# Notebook: a three-helix minibinder against a bacterial acyl carrier protein

The target was a bacterial protein annotated as an acyl carrier protein, a family best known for ferrying growing fatty acyl chains. The surface under study posed a mixed chemical problem. Greasy residues (Phe27, Phe31, Pro33, Val71, Ile74, Ile82) lay among charged ones of both signs: Asp32, Glu29, Glu79 and Glu95 on one side of the ledger, Arg34 and Arg86 on the other. A binder had to cover the grease without setting like charges against each other.

Every structure and every binding outcome below was predicted by computation; none was measured.

Target sequence: MKTEIRYGINAIRELLRATGRTPGDIFTEGFDPRDVDFGLSIIWAGLLWQNRDLTVEEVGDFCDEEDGRYVALIGEATEKLISAFRRSFGLKDDEESEGKN

Starting binder sequence: NEEEEEEEKFAKLWKKFFQLYQEIYLLLEKSPMGEELRELLREMIRAAIAGDLEEMEEVVEEMEELLEELEAQ

Structure prediction before any mutation:
Amino acid sequence: MKTEIRYGINAIRELLRATGRTPGDIFTEGFDPRDVDFGLSIIWAGLLWQNRDLTVEEVGDFCDEEDGRYVALIGEATEKLISAFRRSFGLKDDEESEGKN
Amino acid sequence: NEEEEEEEKFAKLWKKFFQLYQEIYLLLEKSPMGEELRELLREMIRAAIAGDLEEMEEVVEEMEELLEELEAQ
Repeated sequence: MKTEIRYGINAIRELLRATGRTPGDIFTEGFDPRDVDFGLSIIWAGLLWQNRDLTVEEVGDFCDEEDGRYVALIGEATEKLISAFRRSFGLKDDEESEGKN
Repeated sequence: NEEEEEEEKFAKLWKKFFQLYQEIYLLLEKSPMGEELRELLREMIRAAIAGDLEEMEEVVEEMEELLEELEAQ
């Protein structure tokens, strides 16, 4: 299994659908890494860009194959999810208002 | 009760860590120095999974020191 984690807006959308938590809530409050159900969902969403048929159960089995893999993947997922939220929610409210008249 | 108090402390430490992580990340956004921050994240995750509140507190202190250093630049 390739393990490069990446969050596009579709990955964020799938994460919201799978967990029921809004992007704002995740972004401002974080998440509890002891909540493995949520943690696996975050990792899963980050891997979907390479394999759209991937299941959360398969991610869990993959984490079990090596000691410390869950921690490593959660770390990478957390870093990249925060970065992706800032890109997706980058403020463009100051977008140039050209020719408004 | 003690279990509820420990869970509240866990939640406060984790939330504070997450907020500090975001602030430091912004300061390092264009910097290759992210390896120290990444290692602190892994340490915090290990401590959180183990329920080791003392180690979580130590990581938060290290994060506060890192932020202070970055803001002094």

Substitutions were tried in rounds, each on the best design so far, called the parent.

## 1. Leu26Ile/Ile45Thr/Arg46Lys

The parent was the starting design, whose placement on the target could not be predicted dependably, so no contacts could be assigned to its residues. Leu26 sat in helix 1, Ile45 and Arg46 in helix 2. In the event of Leu26Ile/Ile45Thr/Arg46Lys, affinity for the target would probably decrease, a plain loss. The parent was kept. The variant had no dependable placement either, so the contacts could not explain the result. Thr is smaller and more polar than Ile, which may have mattered if position 45 faced grease.

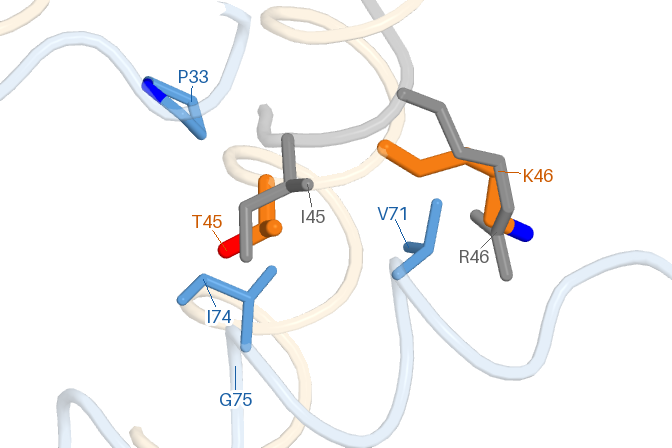
Close-up of Ile45Thr and Arg46Lys, with the old side chains in gray, the new ones in orange and target residues Pro33, Val71, Ile74 and Gly75 in blue. Only one of the repeated predictions is pictured each time, with dashes for its possible hydrogen bonds; the description keeps to bonds found in a majority of the models.

## 2. Glu23Lys

This single substitution reversed a charge in helix 1, again on the starting design, with no contact known for Glu23. The predicted effect of Glu23Lys on target engagement was comparable to the parent, which stayed in place. Lys23 gained no identifiable partner. With nothing in reach on the target, the charge at this position probably had little to act on.

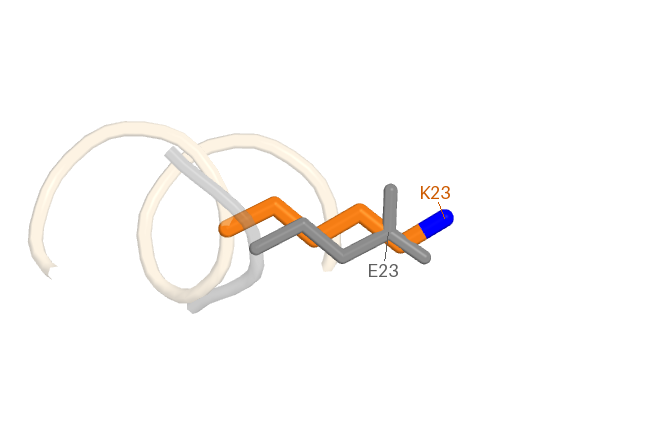
Close-up of Glu23Lys, with no target residue close enough to be drawn.

## 3. Phe10Tyr/Phe18Trp

Both substitutions fell in helix 1 and exchanged one aromatic residue for another. The old contacts were unknown. In comparison to the parent, the binder carrying Phe10Tyr/Phe18Trp showed a large predicted gain in affinity, and it became the new parent. The complex now had a dependable predicted placement. Tyr10 hydrogen-bonded to and packed against target Asp32 and Arg34. Trp18 hydrogen-bonded to the backbone of target Phe27 and lay against Gly30, Phe31, Thr78 and Ile82. Both new side chains can hydrogen-bond, as Phe cannot, which probably helped; the pair's shares could not be separated.

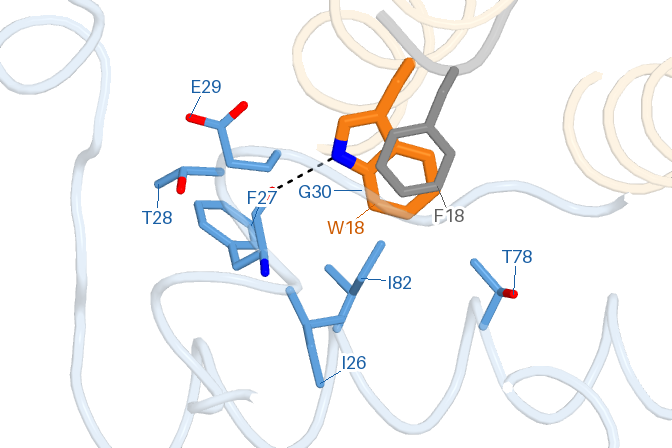
Close-up of Phe18Trp, with target residues Ile26, Phe27, Thr28, Glu29, Gly30, Thr78 and Ile82 drawn.

## 4. Tyr10His/Ile45Ser

Tyr10 held target Asp32 and Arg34, while Ile45 in helix 2 packed against target Val71 and Ile74. Assessed by prediction, Tyr10His/Ile45Ser underperformed the parent by a wide margin and was dropped. No dependable placement remained, so neither new residue had contacts to read. Ser is small and polar, probably a poor stand-in for Ile against a greasy patch, but the loss could not be divided between the two positions.

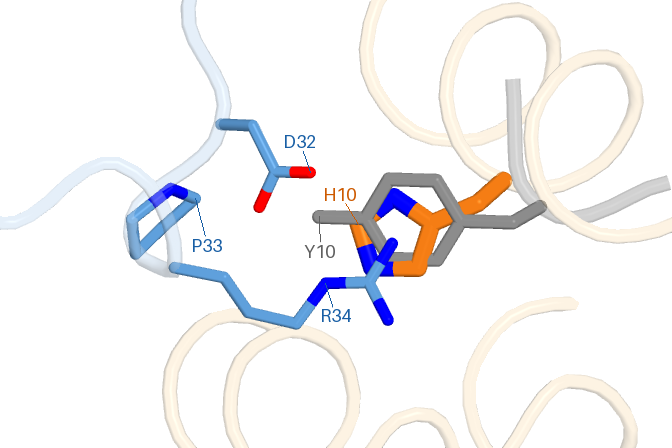
Close-up of Tyr10His, with target residues Asp32, Pro33 and Arg34 drawn.

## 5. Tyr10Phe/Trp18Tyr/Arg38Lys/Arg42Met

In the parent, Tyr10 and Trp18 made the contacts gained in round 3. Arg38 in helix 2 formed a salt bridge with target Glu79, and Arg42 lay against target Val71. Once Tyr10Phe/Trp18Tyr/Arg38Lys/Arg42Met was in the sequence, affinity was predicted to be plainly lower, and the parent stood. Phe10 still packed on Asp32 and Arg34 but without the hydrogen bonds. Tyr18 touched Phe27, Glu29, Gly30 and Ile82, losing its hydrogen bond to the Phe27 backbone. Lys38 kept the salt bridge and Met42 kept Val71, so the lost hydrogen bonds in helix 1 were the likelier cause.

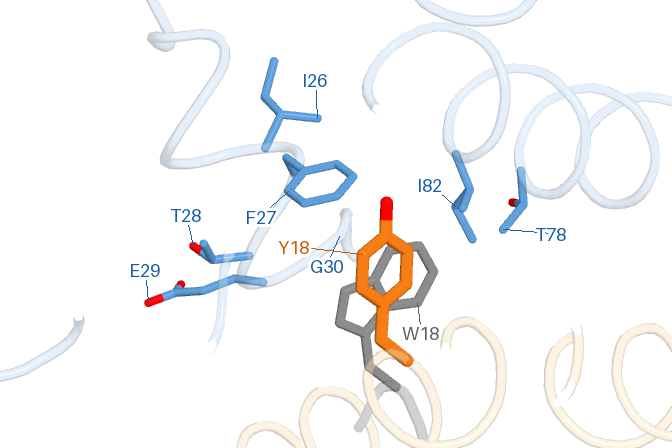
Close-up of Trp18Tyr, with target residues Ile26, Phe27, Thr28, Glu29, Gly30, Thr78 and Ile82 drawn.

## 6. Gly51Glu

Gly51 lay in the loop after helix 2 and made no steady contact with the target. In the event of Gly51Glu, affinity for the target would probably increase, a plain gain, and the substitution was carried forward. Glu51 formed a salt bridge with target Arg34 and packed against it. Opposite charges attract, and since this was the only change, the gain could be assigned to it. Nearby, Arg38 now also packed on target Glu79, and Ile49 on target Pro33.

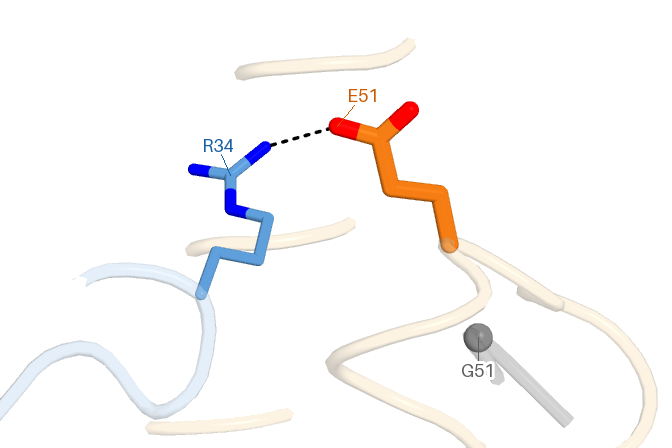
Close-up of Gly51Glu, with target residue Arg34 drawn.

## 7. Gln22Val/Ile45Leu/Glu54Asp

Gln22 in helix 1 hydrogen-bonded to the backbone of target Phe27 and packed on that residue. Ile45 lay against target Val71 and Ile74; Glu54 in helix 3 touched nothing. The predicted effect of Gln22Val/Ile45Leu/Glu54Asp on target engagement was comparable to the parent, which was retained. Val22 kept the packing on Phe27 but not the hydrogen bond. Leu45 held Val71 and Ile74 and added Pro33, while Asp54 remained idle. Greasy side chains probably suited both contact positions well enough to offset the missing hydrogen bond.

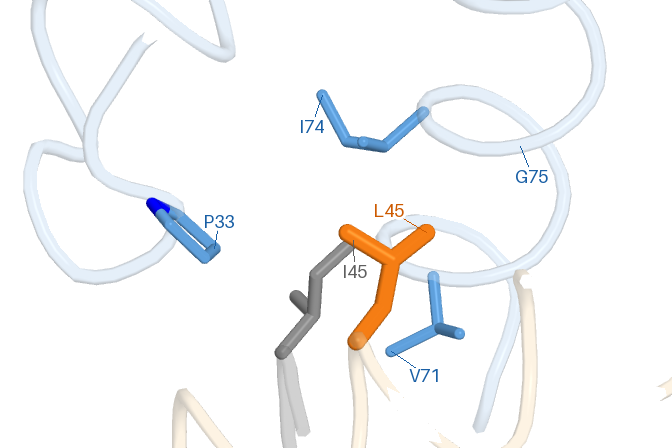
Close-up of Ile45Leu, with target residues Pro33, Val71, Ile74 and Gly75 drawn.

## 8. Tyr10Glu/Leu26Met/Lys30Tyr/Arg42Lys

Tyr10 still engaged target Asp32 and Arg34, Leu26 packed on target Arg86, and Arg42 on target Val71. Lys30, in the loop after helix 1, was free of the target. In comparison to the parent, the binder carrying Tyr10Glu/Leu26Met/Lys30Tyr/Arg42Lys showed a large predicted loss of affinity, and it was set aside. The dependable placement vanished, leaving no new contacts to describe. Glu10 might have attracted Arg34 but would have repelled Asp32, a plausible contributor among four changes.

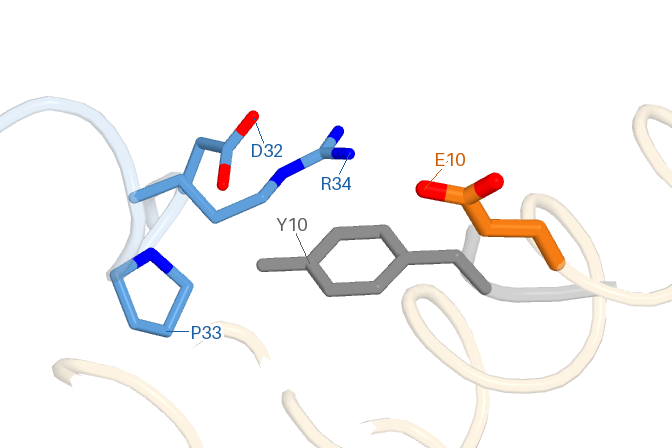
Close-up of Tyr10Glu, with the variant laid onto the earlier design's pose and target residues Asp32, Pro33 and Arg34 drawn.

## 9. Tyr25Lys/Glu29Arg/Lys30Ile

Tyr25 in helix 1 packed against target Ile82 and Arg86. Glu29 and Lys30, in the loop, had no steady partner. Assessed by prediction, Tyr25Lys/Glu29Arg/Lys30Ile plainly underperformed the parent, which remained in use. Lys25 packed on target Glu79 and Ile82 and hydrogen-bonded to target Ser83, but Arg86 was no longer in contact. Arg29 and Ile30 stayed clear of the target. Lys shares its positive charge with Arg86 and lacks the aromatic ring, which probably made it the poorer choice.

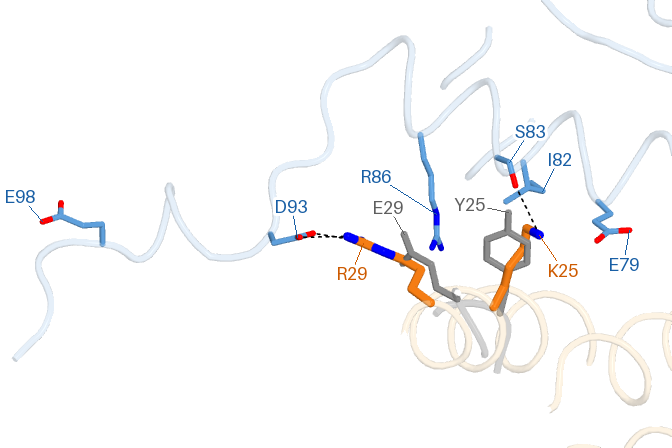
Close-up of Tyr25Lys and Glu29Arg, with target residues Glu79, Ile82, Ser83, Arg86, Asp93 and Glu98 drawn.

## 10. Tyr10Lys/Arg42Phe

Tyr10 bridged target Asp32 and Arg34, and Arg42 lay against target Val71. Once Tyr10Lys/Arg42Phe was in the sequence, affinity was predicted to be far lower, and the parent was kept. Lys10 ended up close to Arg34, positive against positive, which probably hurt. Phe42 moved its packing to target Ala72 and Gly75, and Ala48 in helix 2 lost target Pro33. New contacts from Trp14 to Asp32 and from Leu41 to Glu79 did not make up the difference.

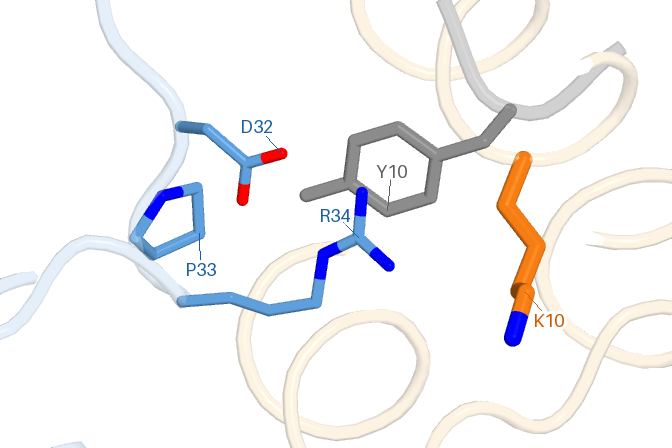
Close-up of Tyr10Lys, with target residues Asp32, Pro33 and Arg34 drawn.

## 11. Glu51Ala

Glu51 was the loop residue holding target Arg34 by a salt bridge. In the event of Glu51Ala, affinity for the target would probably decrease, again a plain change, so Glu51 stayed. Ala51 touched nothing steadily, and Arg42 also lost its packing on target Val71. Ala has no charge to offer Arg34, the likely reason, and it agreed with the single change in round 6.

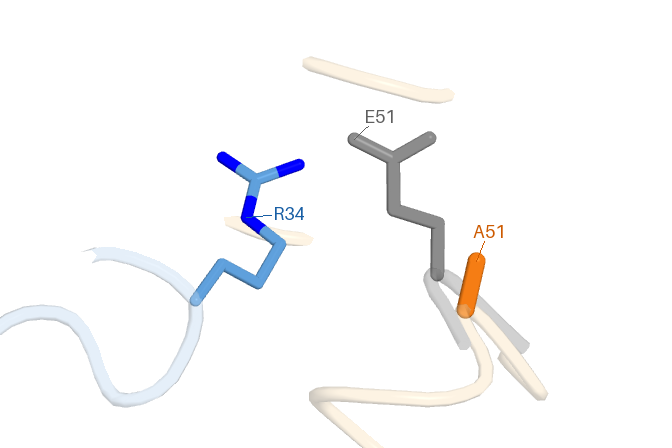
Close-up of Glu51Ala, with target residue Arg34 drawn.

## 12. Glu23Lys/Arg42Leu

Glu23 had no steady partner on the target; Arg42 packed on target Val71. The predicted effect of Glu23Lys/Arg42Leu on target engagement was comparable to the parent, which was left unchanged. Lys23 remained without a partner, and Leu42 kept the contact with Val71. A greasy side chain can plausibly serve as well as the Arg at position 42.

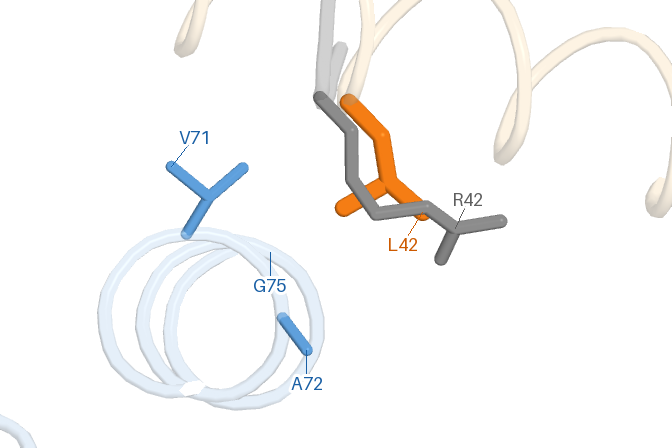
Close-up of Arg42Leu, with target residues Val71, Ala72 and Gly75 drawn.

## 13. Glu7Arg/Tyr25Arg/Leu41Met/Ile49Lys

Glu7 in helix 1 formed a salt bridge with target Arg34, and Tyr25 packed on target Ile82 and Arg86. In helix 2, Leu41 lay on target Gly75 and Thr78, and Ile49 on target Pro33 and Tyr70. In comparison to the parent, the binder carrying Glu7Arg/Tyr25Arg/Leu41Met/Ile49Lys showed a large predicted loss of affinity, and none of it was kept. No dependable placement survived. Two of the new residues would have set Arg against a target Arg, a probable source of repulsion, though the four changes could not be told apart.

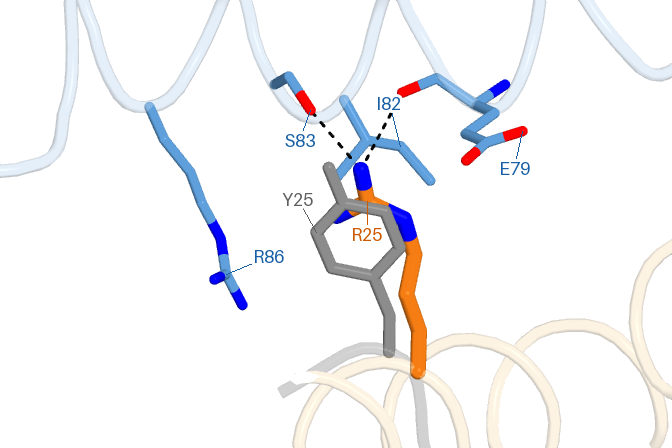
Close-up of Tyr25Arg, with target residues Glu79, Ile82, Ser83 and Arg86 drawn.

## 14. Gln22Val/Glu23Lys/Gly34Met

Gln22 contacted target Phe27 through packing and a hydrogen bond to its backbone. Glu23 and Gly34, the latter in helix 2, had no steady contact. Assessed by prediction, Gln22Val/Glu23Lys/Gly34Met plainly outperformed the parent and replaced it. Val22 kept its packing on Phe27, Lys23 was still unpartnered, and Met34 reached target Glu79. Trp18 added contacts with target Ile26, and Tyr21 with target Thr78. Met34 brought a side chain where Gly had none, a possible cause, but no variant isolated it.

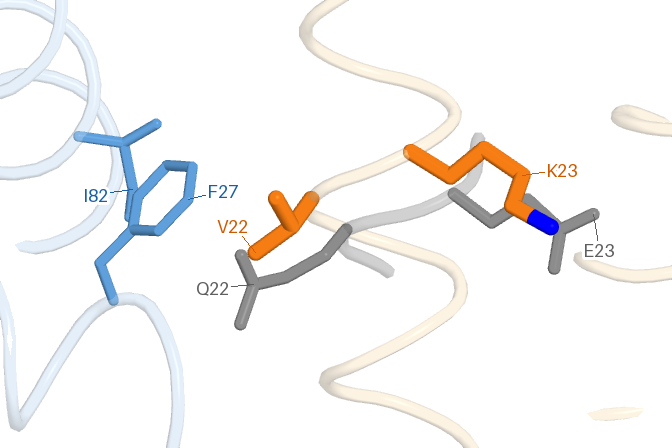
Close-up of Gln22Val and Glu23Lys, with target residues Phe27 and Ile82 drawn.

## 15. Ala11Lys/Gln19Lys/Leu26Pro/Ser31Thr

Leu26, toward the end of helix 1, packed on target Arg86. Ala11 and Gln19 in the same helix, and Ser31 in the loop, touched nothing steadily. Once Ala11Lys/Gln19Lys/Leu26Pro/Ser31Thr was in the sequence, affinity was predicted to be plainly higher, and all four were carried forward. Pro26 kept Arg86, while the other new residues stayed without partners. Lys23 now formed a salt bridge with target Glu95, an attraction that may have helped. Against that, Trp18 lost Ile26, Glu29 lost a salt bridge with target Arg86, and binder Glu71 sat near Glu95 with like charge. The contacts did not settle which change mattered.

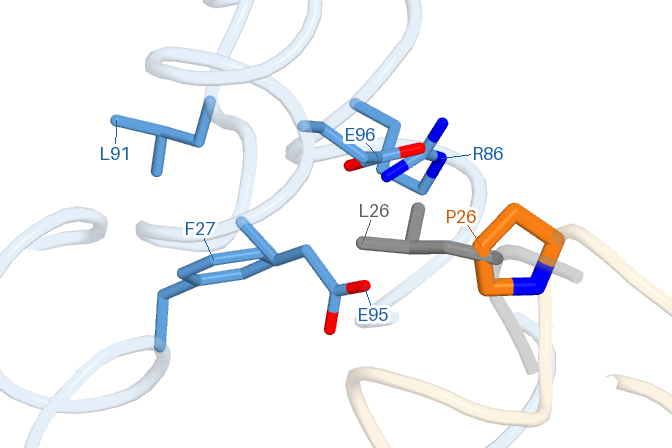
Close-up of Leu26Pro, with target residues Phe27, Arg86, Leu91, Glu95 and Glu96 drawn.

## 16. Glu7Leu/Lys19Val/Lys23Asn/Met34Leu

Glu7 held target Arg34 and Lys23 held target Glu95, both by salt bridges. Met34 packed on target Glu79; Lys19 was free. In the event of Glu7Leu/Lys19Val/Lys23Asn/Met34Leu, affinity for the target would probably decrease, and by a large amount, so the parent stood. Leu7 and Leu34 made only marginal contact with Arg34 and Glu79, and Val19 and Asn23 made none that was steady. Tyr25 shifted from Ile82 and Arg86 to Glu79. Losing two charge pairings was the probable cause, though the changes came together.

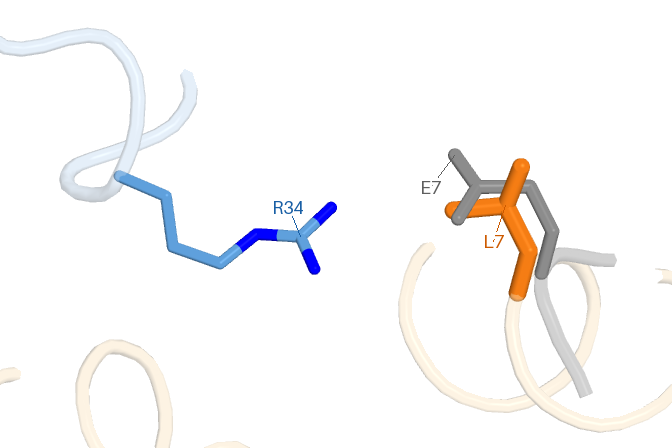
Close-up of Glu7Leu, with target residue Arg34 drawn.

## 17. Arg38Trp

Arg38 in helix 2 formed a salt bridge with target Glu79. The predicted effect of Arg38Trp on target engagement was a large reduction relative to the parent, and Arg38 was kept. Trp38 found no steady contact. Lys23 lost its salt bridge with target Glu95, and Pro26 its packing on Arg86, while Glu29 regained Arg86. Trp carries no charge to pair with Glu79, which probably explains much of the loss, since nothing else had been changed.

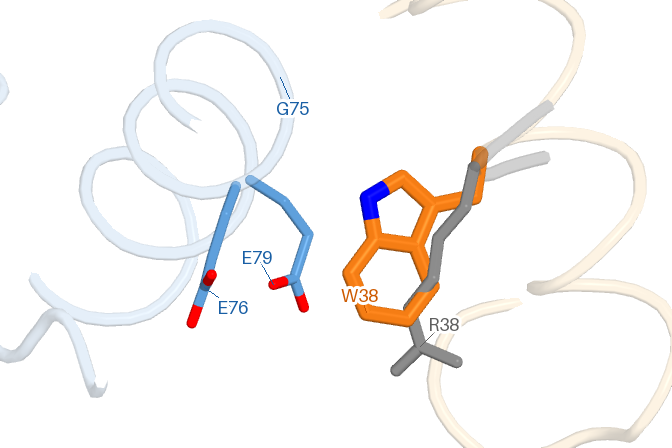
Close-up of Arg38Trp, with target residues Gly75, Glu76 and Glu79 drawn.

## The best design and what this target wants

The best design was the parent from round 15, predicted to bind far better than the starting sequence.

Final binder sequence: NEEEEEEEKYKKLWKKFWKLYVKIYPLLEKTPMMEELRELLREMIRAAIAEDLEEMEEVVEEMEELLEELEAQ

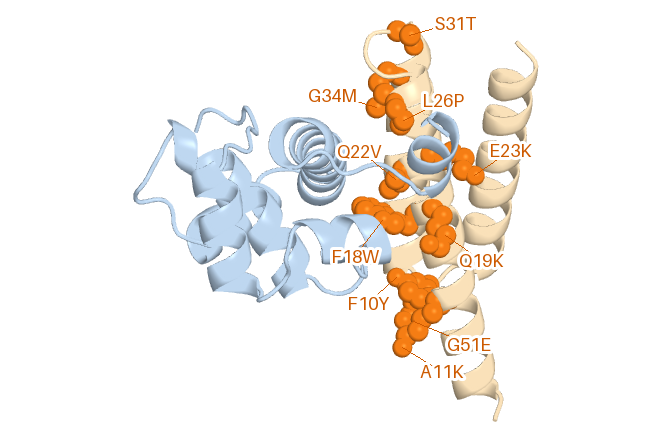
The whole final complex, with the target in pale blue, the binder in pale orange and the side chains that differ from the start as orange spheres.

The predictions favored a helix 1 with hydrogen-bonding aromatics at two places. Tyr10 suited the Asp32 and Arg34 pair; Phe, His, Glu and Lys all appeared in losing variants, always beside other changes. Trp18 suited the pocket around Phe27, Gly30, Phe31, Thr78 and Ile82. Tyr25 was favored beside Ile82 and Arg86, where Lys and Arg both came with losses.

Charge had to be matched. The clearest evidence was at position 51, where Glu helped and Ala hurt as single changes opposite Arg34. Arg38 was similarly supported opposite Glu79: Trp alone was costly, whereas Lys preserved the salt bridge within a losing combination. Glu7 opposite Arg34 and Lys23 opposite Glu95 fit the same logic, with less certainty.

Helix 2 called for greasy contact with Val71, Ile74 and Pro33. Ile or Leu served at position 45, while the variants with Thr or Ser there lost. Position 42 tolerated Arg or Leu. Val22 and Met34 belonged to a winning set, but their individual worth stayed open, as did that of Pro26.

The things to avoid, on these predictions, were positive side chains near Arg34 or Arg86, negative ones near Asp32, and small polar ones against the greasy patch.